Researcher: Which surface of the target does this antibody Fv cover?

Modeller: A patch of strands and loops on a heavy-metal-associated domain-containing protein from Bacillota, where valines lie among lysines. Every structure and binding effect described here is computed rather than measured.

Researcher: The target sequence is: MKKKVVVVGMKCENCAKHIKEAISNVEGVTSADINISNKSVIVETNTEVSDEAIKLAVNSEKYKVVEIETI

The starting design, numbered sequentially along each chain, is: VH: QVQLVQSGAEVKKPGSSVKVSCKASGGTFSKYYIHWVRQAPGQGLEWMGGIDPDDGGADYNQRFKGRVTITADESTSTAYMELSSLRSEDTAVYYCARETKLYGMLFYVGYWGQGTLVTVSS VL: DIVMTQTPLSLSVTPGQPASISCRSSQSLYVYGDINYLHWYLQKPGQSPQLLIYFASNRDSGVPDRFSGSGSGTDFTLKISRVEAEDVGVYYCMQGTQFPLTFGQGTKLEIK

Predicted complex (target, then binder):
Amino acid sequence: MKKKVVVVGMKCENCAKHIKEAISNVEGVTSADINISNKSVIVETNTEVSDEAIKLAVNSEKYKVVEIETI
Amino acid sequence: QVQLVQSGAEVKKPGSSVKVSCKASGGTFSKYYIHWVRQAPGQGLEWMGGIDPDDGGADYNQRFKGRVTITADESTSTAYMELSSLRSEDTAVYYCARETKLYGMLFYVGYWGQGTLVTVSS
Amino acid sequence: DIVMTQTPLSLSVTPGQPASISCRSSQSLYVYGDINYLHWYLQKPGQSPQLLIYFASNRDSGVPDRFSGSGSGTDFTLKISRVEAEDVGVYYCMQGTQFPLTFGQGTKLEIK
Repeated sequence: MKKKVVVVGMKCENCAKHIKEAISNVEGVTSADINISNKSVIVETNTEVSDEAIKLAVNSEKYKVVEIETI
Repeated sequence: QVQLVQSGAEVKKPGSSVKVSCKASGGTFSKYYIHWVRQAPGQGLEWMGGIDPDDGGADYNQRFKGRVTITADESTSTAYMELSSLRSEDTAVYYCARETKLYGMLFYVGYWGQGTLVTVSS
Repeated sequence: DIVMTQTPLSLSVTPGQPASISCRSSQSLYVYGDINYLHWYLQKPGQSPQLLIYFASNRDSGVPDRFSGSGSGTDFTLKISRVEAEDVGVYYCMQGTQFPLTFGQGTKLEIK
């Protein structure tokens, strides 16, 4: 299962590293591929992972998930 | 209300280093990314790098990698840019600039310091 | 690096006449919704750059409404409906999607 996650606040390599780590630590996530240009993360899962679990892992004062799309 | 005040102009010899300061006021220093941009005489704007004062994480334009060090001191609300191994081509006005909105929302570079002229002459 | 290309590189305009500046990026600056990470700056003679337009079309506080921005993706335009003497300077577009931040070459606006 794949999800496209759009994260505002992600503008640099350090930002991308933080977000990749946060999403990769969500149970059921097998990969997280960052695209800094369009602020997206392609998240692969081997089990059902809720949108809320992804938001909880990422959202902070620095970063906010603004869109999640199953692809 | 947001103000960025930079250190004064400097004249340097080739091979030396310069450290420009940028003191921020009118907001929470640690919440906003600080950028450094330079402009050679009669030329356009060139991004050098920047720093997140919250965690000290710095990002650099690869064109300057190895010569630029960007730091921040939260206790004085001051960011620094140090450029080493100076050459005549480094003669420029150096600007600091701050992002306008907090992370996680919409942000863009909206506040600029007055600029610091660094002249490198042999 | 995302390359930003401005045209024209200079303009000479009679006061009261319109002006238009084009900015093209080598990659799409679209992110989500209506948001494109394209910003416009004016650098008046002897001054620091100042923000005019953010996210392609939003005027910064205090910017006269004769300035407008449009476009999405890779093609963007700054328009001045009636040029005034105070508008002289160099106009830059900038992309904010990724580091390094990159600027167009600048468009010098003069009054003739």

What does VH Asp59Glu/VL Tyr32Leu do?

Modeller: VH Asp59 grazes target Cys12, Glu13 and Asn14, while VL Tyr32 covers target Val6, Val8 and Val66. Predicted affinity decreases. No reliable pose emerges, though leucine may cover those valines less well than a ring.

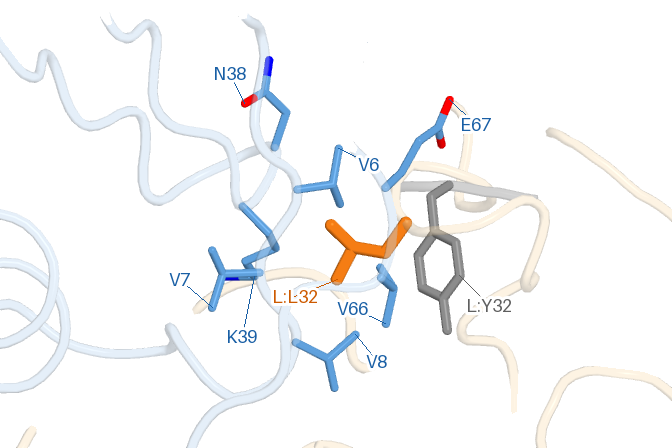
VL Tyr32Leu near target Val6, Val8 and Val66, with the old side chain gray, the new one orange and target residues blue. In every panel, a dashed line is a polar contact in that particular model; the text follows the consensus of the predictions, so the two can differ.

Researcher: And VH Phe107Val/VL Gly96Leu?

Modeller: VH Phe107 rests on target Gly9, and VL Gly96 skims target Lys39. The pair lowers predicted affinity. The binder's placement is uncertain, so contacts cannot explain why.

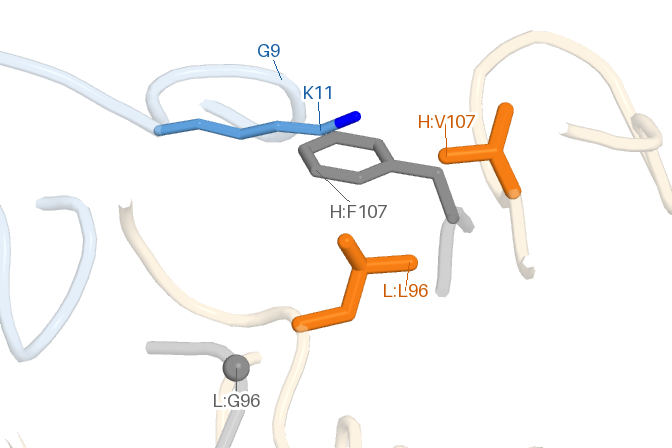
VH Phe107Val/VL Gly96Leu with target Gly9 and Lys11.

Researcher: What about VH Tyr33Arg/VL Thr97Val?

Modeller: VH Tyr33 lies against target Lys11. VL Thr97 touches target Ser37 and makes a backbone hydrogen bond to target Lys39. Predicted affinity falls, without a dependable pose. Arginine's positive charge may repel Lys11.

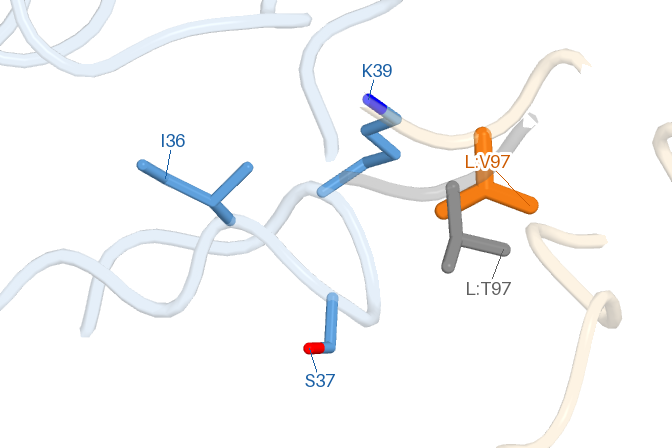
VL Thr97Val with target Ile36, Ser37 and Lys39.

Researcher: How does VH Gly104Leu/VL Leu101Tyr fare?

Modeller: VH Gly104 brushes target Val8 and Lys64, while VL Leu101 has no lasting contact. Predicted affinity increases greatly, making this the best design so far. VH Leu104 grazes target Lys64, VL Tyr101 grazes target Lys11, and VL Val31 gains target Asn38. Such light contacts hardly explain the gain; perhaps the larger side chains steady both CDR3 loops.

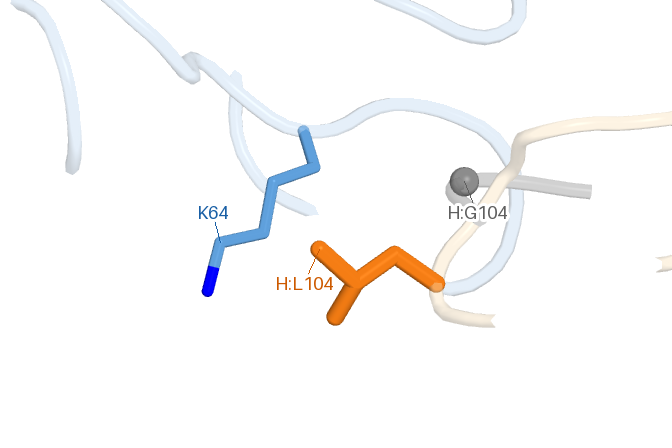
VH Gly104Leu with target Lys64, the old binder laid onto the new pose.

Researcher: Building on that, VH Tyr33Trp/VL Gln98Tyr?

Modeller: The old residues touch target Lys11 and Ser37, respectively. Predicted affinity increases, and both edits join the best design so far. VH Trp33 keeps Lys11, while VL Tyr98 spans target Lys11, Ile36 and Ser37. VL Phe99 gains a backbone hydrogen bond with Lys11, and VH Met105 reaches target Lys64. VL Tyr32 trades target Val6 for Glu67, and VL Val31 releases target Asn38. The rings may enclose the hydrocarbon stretch of Lys11 better.

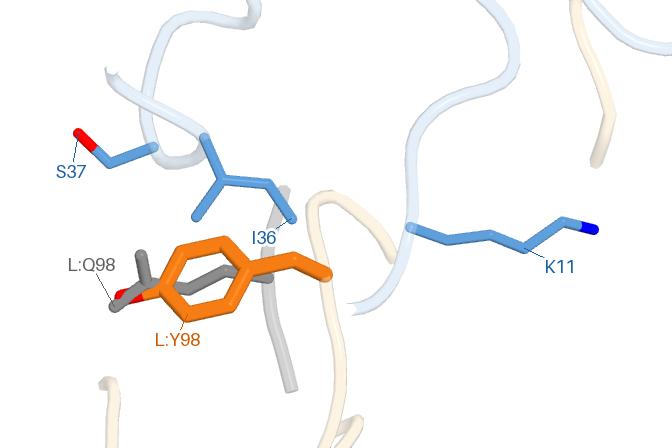
VL Gln98Tyr with target Lys11, Ile36 and Ser37.

Researcher: What happens with VH Leu106Ser/VL Tyr101Phe?

Modeller: VH Leu106 sits on target Val8, and VL Tyr101 just reaches target Lys11. Predicted affinity decreases sharply. Neither replacement holds a contact, and VH Met105 loses target Glu61, Tyr63 and Lys64, although VH Asp59 and Phe107 gain target Cys12 and Gly9, respectively. Serine is probably too small and polar for Val8, but the missing tyrosine hydroxyl may also matter.

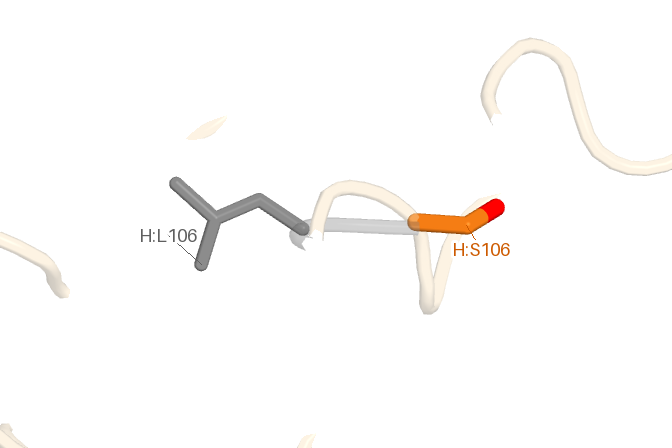
VH Leu106Ser, the old binder laid onto the new pose, with no target residue close enough to draw.

Researcher: And VH Leu104Ile/VL Tyr37Ala?

Modeller: VH Leu104 skims target Lys64, and VL Tyr37 lies along target Lys39. There is a large decrease in predicted affinity. VH Ile104 meets target Glu61, but VL Ala37 holds nothing. VH Trp33 shifts from target Lys11 to Cys12, while VL Tyr101 gains a hydrogen bond to Lys11. VH Asp55 loses its salt bridge to target Lys62, and VH Leu106 leaves target Val8. Removing the ring, or branching nearer the backbone at VH 104, may unsettle the wider interface.

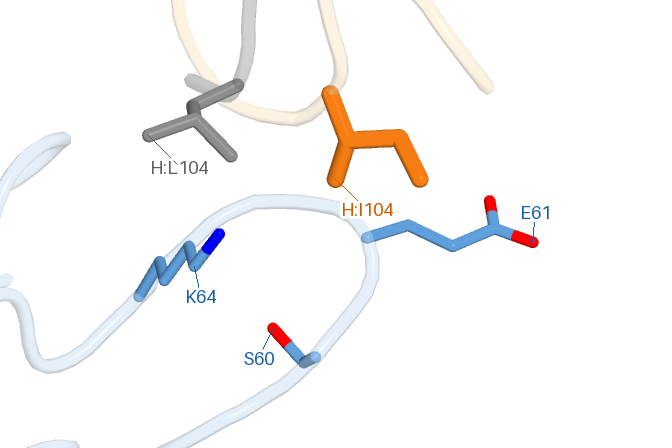
VH Leu104Ile with target Ser60, Glu61 and Lys64.

Researcher: What of VH Met105Val/VL Tyr98Gln?

Modeller: VH Met105 stretches over target Glu61 through Lys64, and VL Tyr98 over target Lys11, Ile36 and Ser37. Predicted affinity goes down. VH Val105 touches target Val8, Lys62 and Tyr63. VL Gln98 keeps Ile36 and Ser37, hydrogen bonding to the latter's backbone, but both it and VH Trp33 lose Lys11. VL Tyr37 also loses target Lys39. Poorer cover of these lysines is a plausible cause.

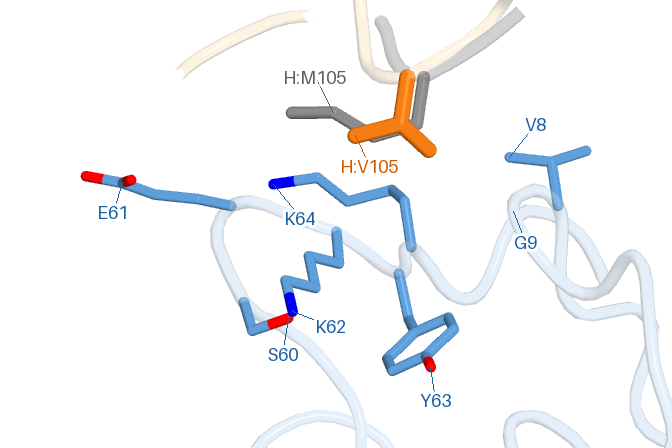
VH Met105Val with target Val8 and Glu61 through Lys64.

Researcher: How about VH Asp52Glu/VH Asp54Asn?

Modeller: Both aspartates form salt bridges with target Lys62. This design has lower predicted affinity. VH Glu52 keeps its bridge, whereas neutral VH Asn54 disengages. VH Met105 loses target Lys62 through Lys64, while VL Val31 gains target Asn38. Reduced charge or the longer acid could be responsible.

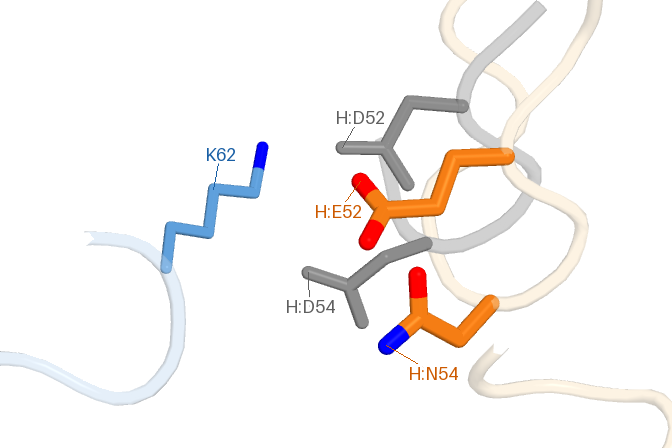
VH Asp52Glu/VH Asp54Asn with target Lys62.

Researcher: And VH Asp52Ile/VL Tyr37Phe?

Modeller: VH Asp52 pairs with target Lys62, and VL Tyr37 leans on target Lys39. Predicted affinity drops steeply. There is no trustworthy pose, but losing a charge and a hydroxyl beside lysines may both be costly.

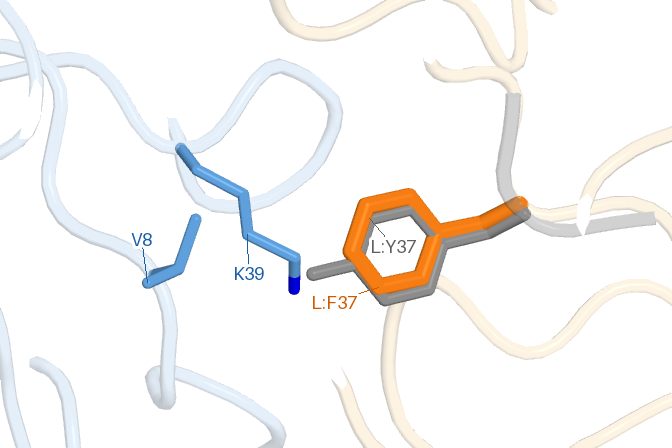
VL Tyr37Phe with target Val8 and Lys39.

Researcher: What follows from VH Trp33Gln/VL Tyr32Leu?

Modeller: VH Trp33 flanks target Lys11, and VL Tyr32 covers target Val8, Val66 and Glu67. Predicted affinity decreases greatly, and the pose is unresolved. Giving up both rings probably removes broad packing surfaces.

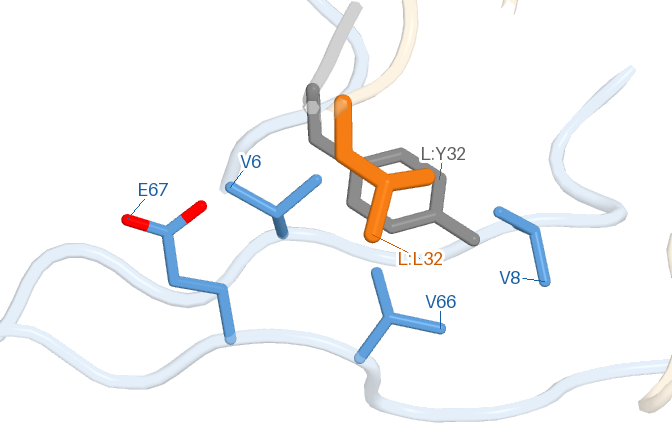
VL Tyr32Leu with target Val6, Val8, Val66 and Glu67.

Researcher: And VH Asp55Asn/VH Glu99Asp?

Modeller: These acids bridge to target Lys62 and Lys11, respectively. The loss of predicted affinity is large. VH Asn55 only brushes Lys62, while VH Asp99 retains its bridge. The lost charge is a likely contributor, though the shorter acid may also fit poorly.

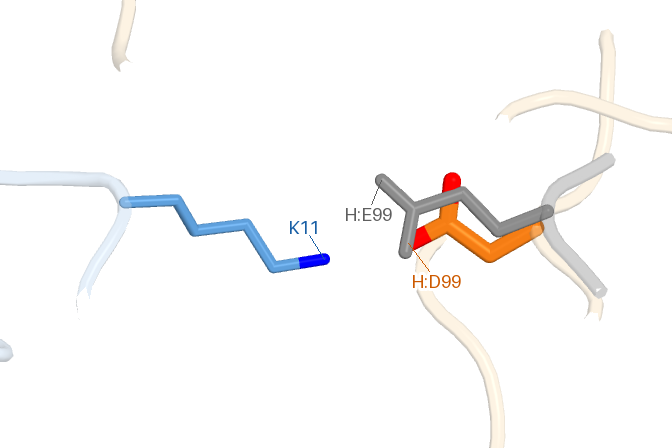
VH Glu99Asp with target Lys11.

Researcher: What does VH Asp59Val/VH Met105Arg give?

Modeller: VH Asp59 grazes target Cys12, and VH Met105 covers target Glu61 through Lys64. Predicted affinity falls markedly, with no reliable placement. Arginine may be unwelcome near target Lys62 and Lys64.

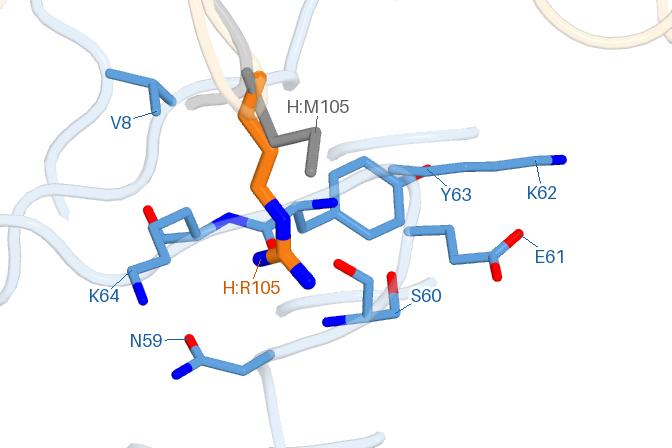
VH Met105Arg with target Val8 and Glu61 through Lys64, the variant laid onto the earlier design's pose.

Researcher: How about VH Asp54Thr/VL Tyr98Gln?

Modeller: VH Asp54 pairs with target Lys62, and VL Tyr98 touches target Lys11, Ile36 and Ser37. Predicted affinity decreases. VH Thr54 scarcely reaches Lys62, and VL Gln98 keeps only Ser37. VL Phe99 loses its backbone bond to Lys11, VH Met105 loses target Lys64, and VL Tyr32 loses target Glu67. Both designs restoring this glutamine lose Lys11 contacts, suggesting that tyrosine suits the site, though neither isolates it.

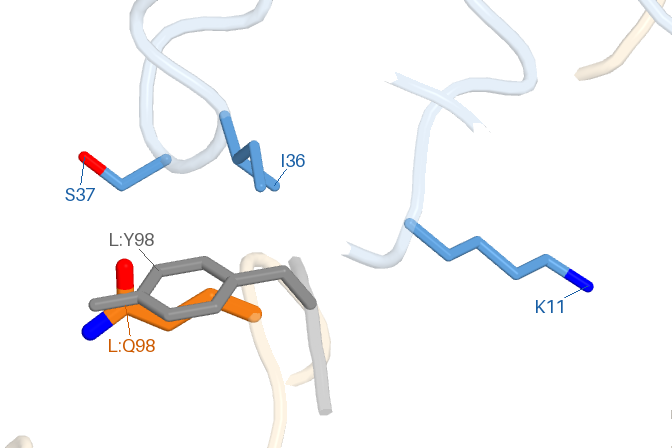
VL Tyr98Gln with target Lys11, Ile36 and Ser37.

Researcher: And VH Met105Val/VL Tyr32Phe?

Modeller: VH Met105 lies over target Glu61 through Lys64, and VL Tyr32 over target Val8, Val66 and Glu67. Predicted affinity increases, so both edits stay. VH Val105 trades Glu61 for Val8, while VL Phe32 keeps both valines and releases Glu67. Together they may match the nonpolar patch better. Since VH Val105 also appears in a losing design, it cannot take the credit alone.

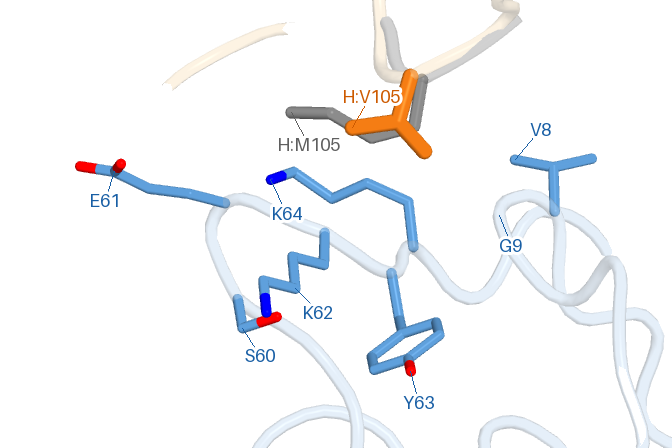
VH Met105Val with target Val8, Gly9 and Ser60 through Lys64.

Researcher: Which design ranks highest overall?

Modeller: The one carrying VH Tyr33Trp/Gly104Leu/Met105Val and VL Tyr32Phe/Gln98Tyr/Leu101Tyr, with a confidently modelled interface and predicted affinity far above the start. Its sequence is: VH: QVQLVQSGAEVKKPGSSVKVSCKASGGTFSKYWIHWVRQAPGQGLEWMGGIDPDDGGADYNQRFKGRVTITADESTSTAYMELSSLRSEDTAVYYCARETKLYLVLFYVGYWGQGTLVTVSS VL: DIVMTQTPLSLSVTPGQPASISCRSSQSLYVFGDINYLHWYLQKPGQSPQLLIYFASNRDSGVPDRFSGSGSGTDFTLKISRVEAEDVGVYYCMQGTYFPYTFGQGTKLEIK

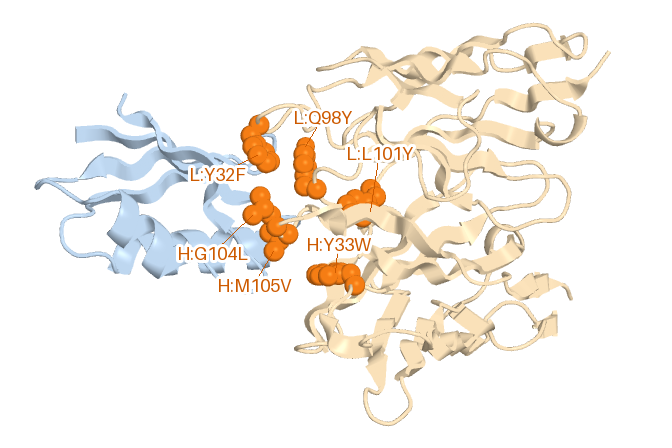
The final complex, target pale blue and binder pale orange, with side chains that differ from the start as orange spheres.

Researcher: What does this target want from a binder?

Modeller: The predictions favor acids and rings around its lysines: VH Asp52, Asp54 and Asp55 at target Lys62; VH Glu99, VH Trp33, VL Tyr98 and VL Phe99 at target Lys11; and VL Tyr37 and a backbone bond from VL Thr97 at target Lys39. Around target Val8 and Val66, they favor nonpolar cover from VL Phe32, VH Val105 and VH Leu106. VH Leu104 and VL Tyr101 are favored together despite little direct contact.

They disfavor removing those acids, replacing those rings with smaller side chains, and putting arginine near the lysines. Because the edits come in pairs, each single-position preference remains an inference.